Q: A lone proline sits among the glutamates and small hydrophobic residues of a site on a CRM domain-containing protein from Betaproteobacteria.

The target sequence is: MLTLTVLQRQNLKARAHALNPVVMIGNAGLTPSVLDEIRRALKSHELIKIRAGGERAEREVMLLEICETLDAAPVQHIGKILVVYQPQEDEPEKKPTKRKGKPLTKKQMGSSSR

The starting minibinder, 74 residues long, is: SEARRRAIYAIYNEIIRRILGEGEPEAALIVVSLFRRSRDPREFYEAVEEHFRRRNPRLWRILEPILRRMLALQ

Predicted complex (target, then binder):
């Protein structure tokens, strides 16, 4: 299980506010298929919402199990929503396209330096 | 196989729900940890027995027949 500082968790809660759930855990509970779906969602988005039924105690167990199994961090549990974070280790931006840029400047482009 | 893995997880989820239905949330968390550390149903059975048989014999008596159903899937 990944652990977060208080500041990290607060920042992630703020980022999660606008998200919609991308995984639903149904009556069958936390199954291998659901775990694989969560693993894939974390790899694509790093921070996700999961909607899960059952009583709160069962959702707390599922949250722990997800985070232990996938080496992820529990961010939040409100109502029937679990928020989970797994940073990906590749580059800083999964989407580091160059959009940012216009090529920094044409000349600089041409030569980068160095 | 895939079908066997699904059946094992179905019984595992049944165990967690039954423990929570007995009002034992701390025991449920222990079982989550034991299941994650176990390579197969035999190891899981033995780990649950080792932890609960003396510490919580009432819960052990409830769980043991369910755990045997999981063993039968091997």
């Amino acid at each position: 299980m990944l652990t977060l500082t208080v500041l990290q968790r607060q920042n992630l809660k703020a980022r999660a506010h606008a998200l919609n759930p991308v995984v639903m855990i149904g009556n069958a509970g936390l199954t291998p298929s659901v775990l694989d779906e969560i693993r894939r969602a974390l790899k694509s988005h790093e921070l996700i919402k999961i909607r899960a039924g059952g009583e709160r105690a069962e959702r707390e167990v599922m949250l722990l199990e997800i985070c232990e199994t996938l080496d992820a961090a529990p961010v939040q549990h409100i109502g029937k929503i679990l928020v989970v974070y797994q940073p990906q280790e590749d580059e800083p931006e999964k989407k580091p396209t160059k959009r940012k840029g216009k090529p920094l400047t044409k000349k600089q482009m041409g030569s980068s330096s160095r | 196989s895939e079908a066997r893995r699904r059946a094992i997880y179905a019984i595992y989820n049944e165990i967690i729900r039954r423990i929570l239905g007995e009002g034992e949330p701390e025991a449920a968390l222990i079982v989550v940890s034991l299941f994650r550390r176990s390579r197969d149903p035999r190891e899981f059975y033995e780990a649950v027995e080792e932890h609960f048989r003396r510490r919580n014999p009432r819960l052990w008596r409830i769980l043991e027949p369910i755990l045997r159903r999981m063993l039968a899937l091997q």

How do they meet?

A: All structures and binding outcomes here are computed predictions, not measurements. On the binder's first helix, Arg5 and Tyr9 rest against that proline, target Pro32. Binder Asn13 and Arg17 hydrogen-bond to a target loop, while Tyr12, Ile16 and Leu20 face the target helix bearing Val61 and Glu65. The binder's second helix adds Leu29, Val32 and Arg36. Each variant is compared with the parent sequence, the best binder design up to that point.

Q: What do the substitutions Ala28Ile and Val32Asn do?

A: This variant is expected to be a much weaker binder. Binder Ala28 only grazes target Val61, and Val32 lies against target Glu65. Isoleucine may crowd the interface and asparagine may be too polar, but the variant has no reliable pose to check.

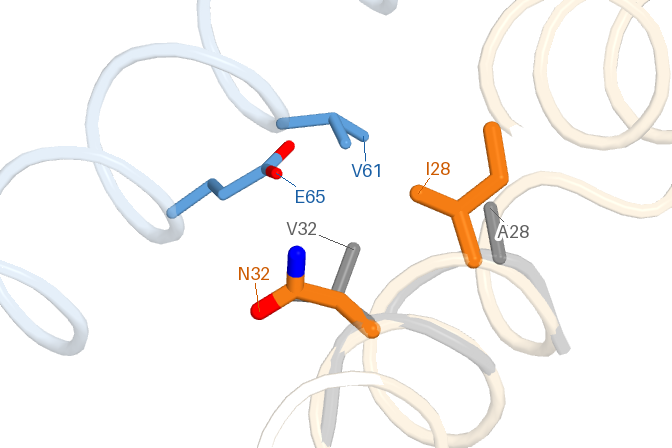
Ala28Ile and Val32Asn are overlaid on the parent pose near target Val61 and Glu65, with old side chains gray, new ones orange and target residues blue. In every panel, a dashed line is a polar contact in that particular model; the discussion ignores those that don't recur across predictions.

Q: And Val32Asn with Arg17Met?

A: Again a far weaker binder is expected, with uncertain placement. Binder Arg17 hydrogen-bonds to the backbone of target Asn27 and forms a salt bridge with target Glu58. Methionine can do neither, though Val32Asn may share the blame.

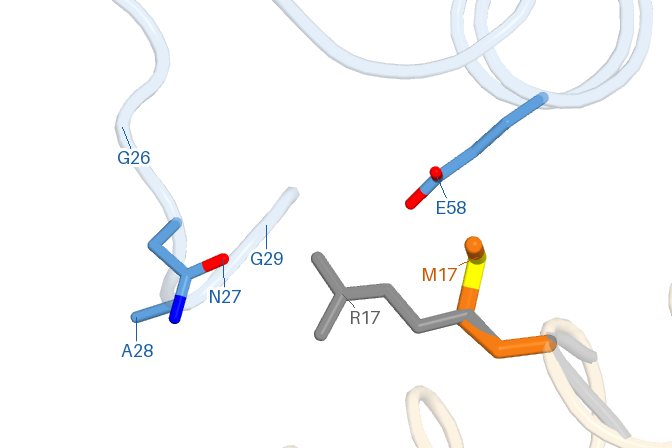
Arg17Met is overlaid on the parent pose near target Asn27 and Glu58.

Q: What about Tyr9Val and Tyr12Lys?

A: The pair is expected to make a much weaker binder, with no settled pose. Binder Tyr9 covers target Pro32 and Leu35, while Tyr12 touches and hydrogen-bonds to target Glu65. Lysine could pair with that glutamate, but losing both rings probably removes too much packing surface.

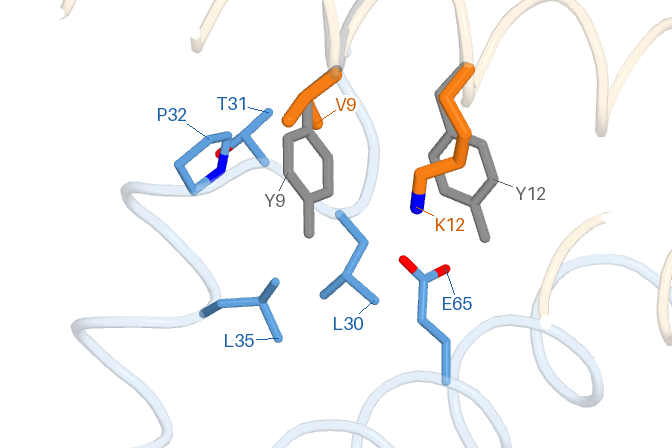
Tyr9Val and Tyr12Lys are overlaid on the parent pose near target Pro32, Leu35 and Glu65.

Q: How does Arg5Met with Asn13Ile fare?

A: It is expected to be far weaker, and its position is unclear. Methionine might replace binder Arg5 against target Pro32, but isoleucine's side chain cannot reproduce the hydrogen bond from Asn13 to the backbone of target Leu30.

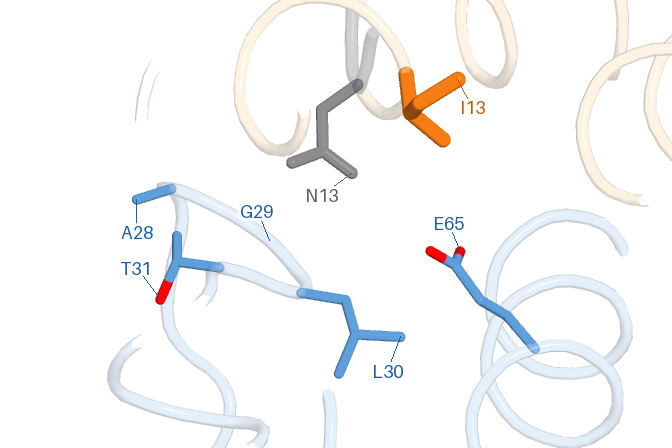
Asn13Ile is overlaid on the parent pose near target Gly29 and Leu30.

Q: What happens with Tyr9Trp and Glu46Arg?

A: This variant is expected to be a stronger binder and becomes the parent sequence. Trp9 keeps tyrosine's contacts with target Pro32 and Leu35 and adds target Leu30 and Thr31, so the larger ring plausibly covers this patch better. Binder position 46, on the third helix, makes no lasting contact with either side chain, although its charge reversal could contribute. The pose shifts, and binder Asn13 now also bonds to the backbone of target Ala28, while Arg36 also touches target Thr69.

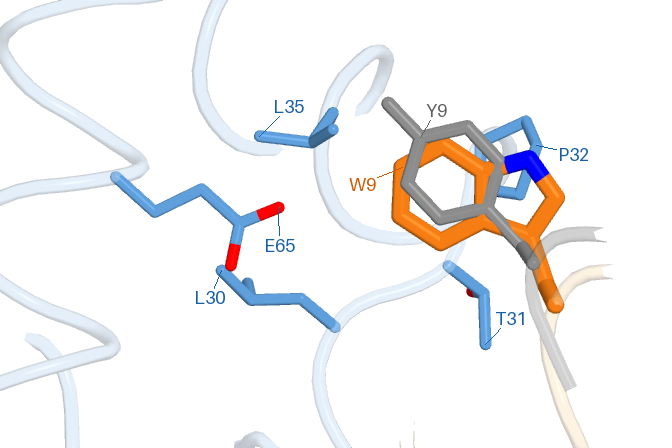
Tyr9Trp is shown with target Leu30, Thr31, Pro32 and Leu35.

Q: From that parent, what do Leu20Lys and Arg36His give?

A: They are expected to give a much weaker binder, without a dependable pose. Lysine brings charge to where binder Leu20 nestles against target Ala57, Glu58 and Val61. Histidine, shorter and mostly neutral, is unlikely to preserve Arg36's salt bridge with target Glu68.

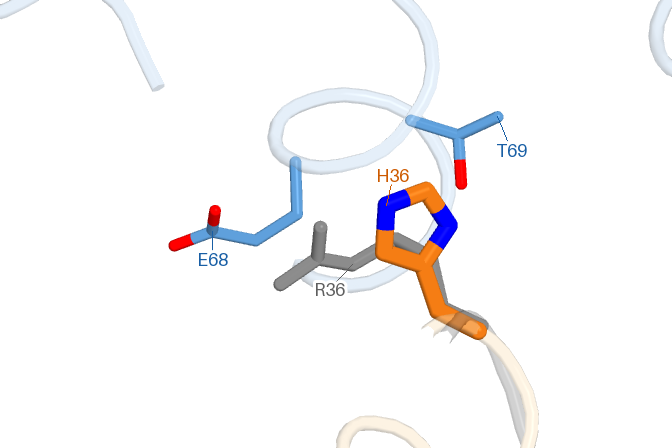
Arg36His is overlaid on the parent pose near target Glu68 and Thr69.

Q: And Asn13Gly with Arg17Lys?

A: A far weaker binder is expected, its placement unresolved. Both original residues bond to the target loop's backbone. Glycine has no side chain to offer, and lysine keeps arginine's charge without its flat array of hydrogen-bond donors, so the hold on the loop may loosen.

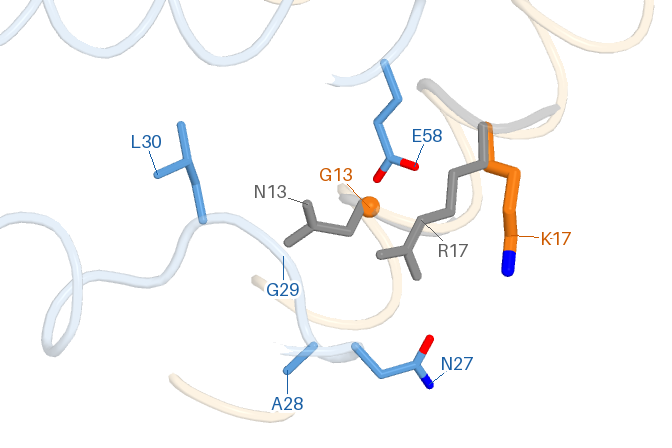
Asn13Gly and Arg17Lys are overlaid on the parent pose near target Asn27, Ala28, Leu30 and Glu58.

Q: What about Leu20Val and Arg36Thr?

A: The expectation is a much weaker binder with no clear pose. Both side chains get shorter, so valine may fall short of the patch around target Ala57, and neutral threonine cannot form a salt bridge with target Glu68.

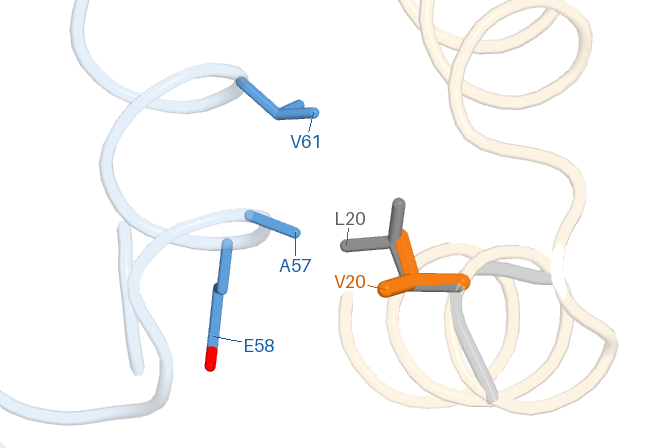
Leu20Val is overlaid on the parent pose near target Ala57, Glu58 and Val61.

Q: And Leu20Ser with Arg36Tyr?

A: This too is expected to be far weaker, and cannot be placed reliably. Small, polar serine gives up leucine's hydrophobic surface, while tyrosine offers bulk but no positive charge for target Glu68. Either loss could matter.

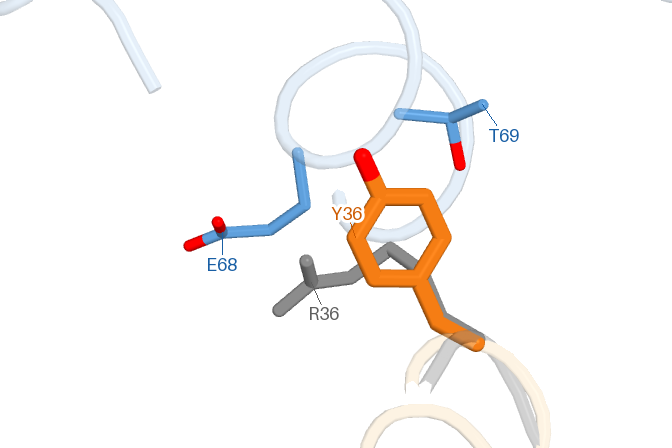
Arg36Tyr is overlaid on the parent pose near target Glu68 and Thr69.

Q: How do Asn13Met and Leu29Val compare with the parent?

A: Together they are expected to yield a much weaker binder of uncertain orientation. Methionine lacks the amide that bonds to target Ala28 and Leu30, and valine may not reach target Val61 and Leu64 as binder Leu29 does.

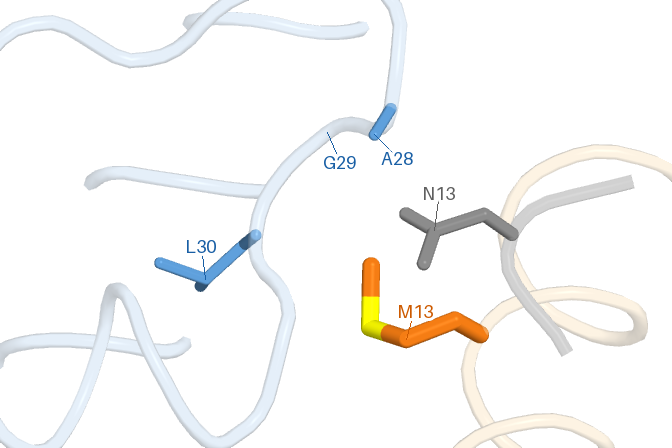
Asn13Met is shown with target Ala28, Gly29 and Leu30.

Q: What comes of Arg5Leu and Leu20Gly?

A: A far weaker binder is expected, and no trustworthy pose emerges. Leucine shortens the binder's reach toward target Pro32. Glycine removes the side chain lying against target Ala57, Glu58 and Val61, and may also destabilize the binder's helix.

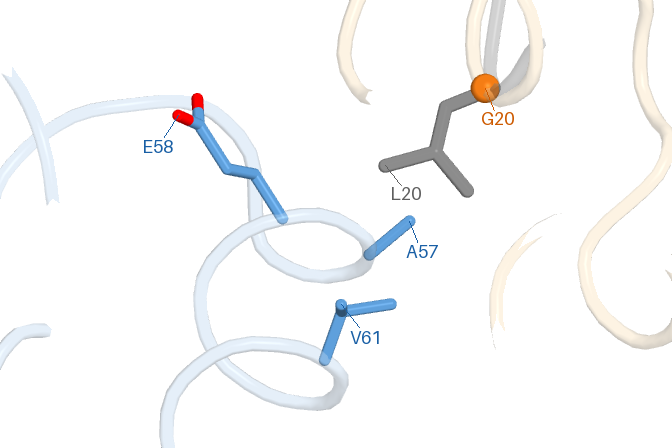
Leu20Gly is overlaid on the parent pose near target Ala57, Glu58 and Val61.

Q: And Val32Phe with Arg36Ala?

A: That variant is expected to be much weaker, with its pose in doubt. Phenylalanine may be too large for valine's place against target Glu65, and alanine has neither the length nor the charge that Arg36 presents to target Glu68 and Thr69.

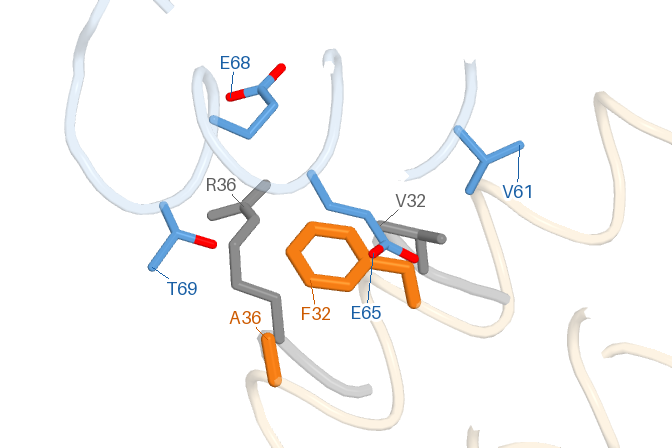
Val32Phe and Arg36Ala are shown with target Val61, Glu65, Glu68 and Thr69.

Q: What do Leu20Val and Ala28Glu do?

A: They are expected to leave a far weaker binder with no definite placement. Valine trims the packing at binder position 20, and glutamate puts a charge where alanine skims hydrophobic target Val61, on a target helix already rich in acids.

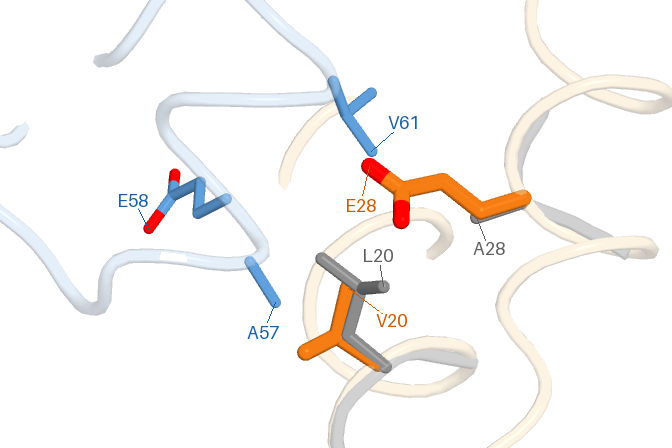
Leu20Val and Ala28Glu are overlaid on the parent pose near target Ala57, Glu58 and Val61.

Q: How about Asn13Leu and Leu20Asn?

A: This variant is expected to be a weaker binder, and it docks differently. Leu13 lies against target Glu58 and Val61 instead of bonding to the loop, while Asn20 leaves that patch for target Glu55. The patch may be recruiting the new leucine in place of the old one.

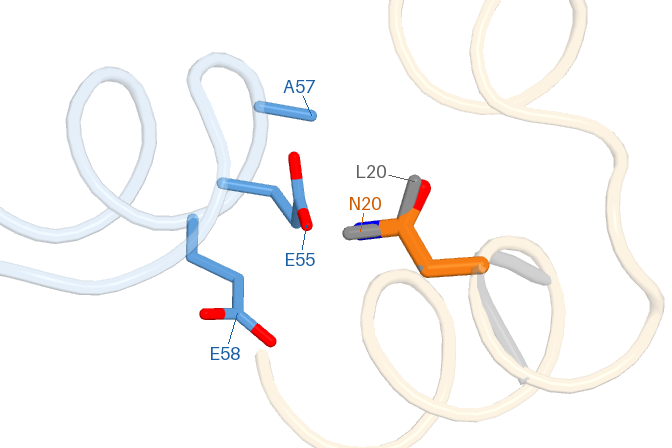
Leu20Asn is shown near target Glu55, Ala57 and Glu58, with the parent overlaid on the new pose.

Q: And Arg17Tyr with Val32Leu?

A: A much weaker binder is expected, lacking a convincing pose. Tyrosine cannot replace the salt bridge to target Glu58, and leucine's extra bulk may fit poorly against target Glu65.

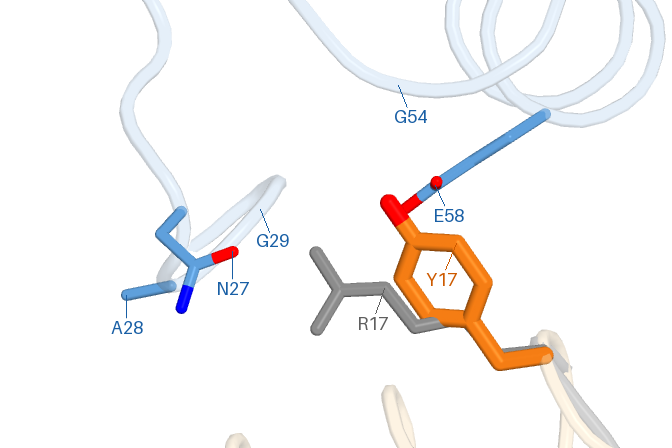
Arg17Tyr is overlaid on the parent pose near target Asn27 and Glu58.

Q: What about Arg6Glu and Tyr12Arg?

A: A stronger binder is expected, so both substitutions join the parent sequence. Arg12 replaces tyrosine's packing and hydrogen bond at target Glu65 with a salt bridge, which plausibly suits this acidic surface. Binder position 6 has no consistent contact before or after, but its effect cannot be separated out. The pose shifts, and binder Arg36 loses its salt bridge with target Glu68 while still touching target Thr69.

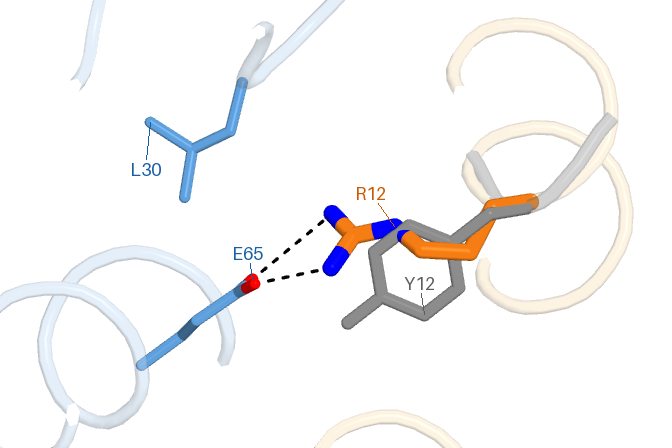
Tyr12Arg is shown with target Leu30 and Glu65.

Q: What do Leu20Phe and Arg36Glu do to that parent?

A: They are expected to make it a far weaker binder. Phe20 touches the same target residues as leucine, but Glu36 sits near target Glu65, where like charges probably repel. Binder Arg17 no longer rests on target Glu58, nor Leu29 on target Leu64. Binder Glu6 gains contact with target Pro32 and hydrogen bonds to target Ser33, apparently without compensating.

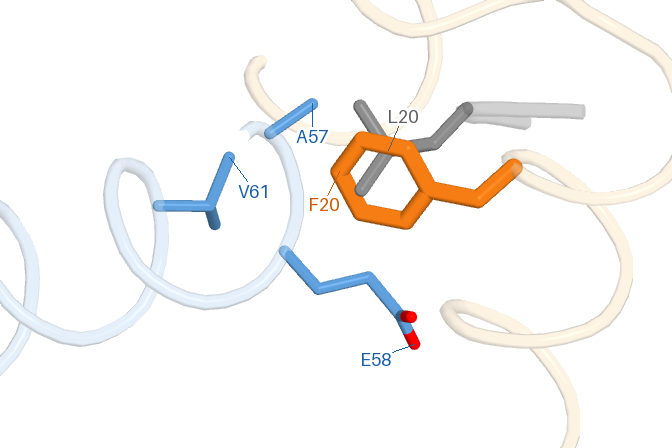
Leu20Phe is shown with target Ala57, Glu58 and Val61.

Q: And Trp9Val with Asn13Val?

A: The result is expected to be much weaker, with no secure pose. Valine is probably too small to span target Leu30, Thr31, Pro32 and Leu35 as Trp9 does, and its side chain cannot make Asn13's hydrogen bonds to the loop.

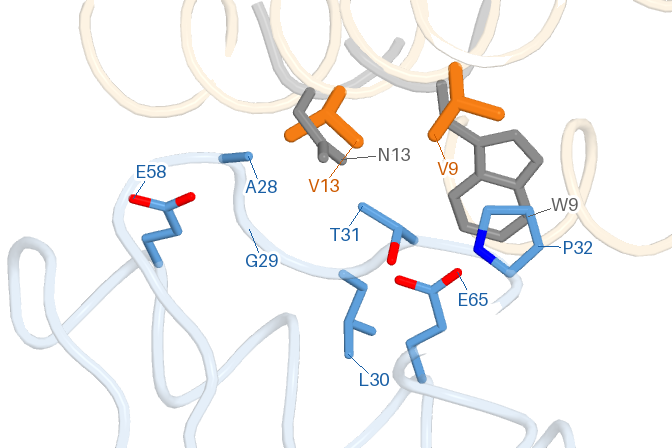
Trp9Val and Asn13Val are overlaid on the parent pose near target Ala28, Leu30, Thr31 and Pro32.

Q: Which design comes out best overall?

A: The one carrying Arg6Glu, Tyr9Trp, Tyr12Arg and Glu46Arg. It is expected to be a far stronger binder than the starting design, and its interface is predicted with confidence.

Its sequence is: SEARREAIWAIRNEIIRRILGEGEPEAALIVVSLFRRSRDPREFYRAVEEHFRRRNPRLWRILEPILRRMLALQ

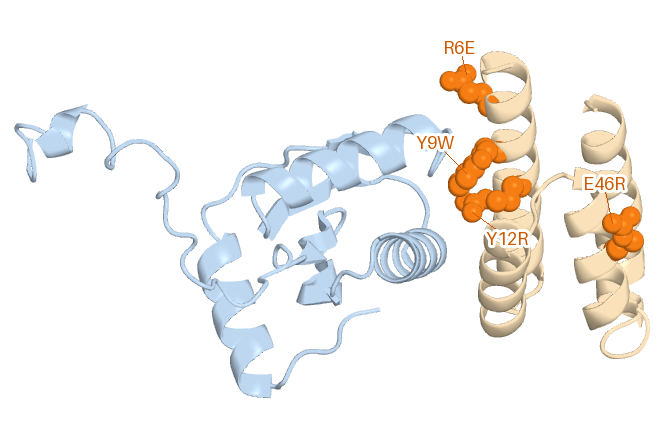
The final complex has the target in pale blue and the binder in pale orange, with side chains that differ from the start as orange spheres.

Q: So what does this target want from a binder?

A: The predictions favor a large aromatic at binder position 9 over target Pro32, asparagine at 13 for the target loop's backbone, and arginines at 12 and 17 for target Glu65 and Glu58. They also favor keeping binder Leu20 and Leu29 around target Val61, compact Ala28 and Val32 nearby, and Arg36 by target Thr69.

They disfavor variants that shrink position 9, strip the hydrogen-bonding groups from 13 or 17, change the size or polarity of 20 or 32, or put acids at 28 or 36, facing the target's acidic helix. Because every variant changes two residues, each single-position preference remains an inference.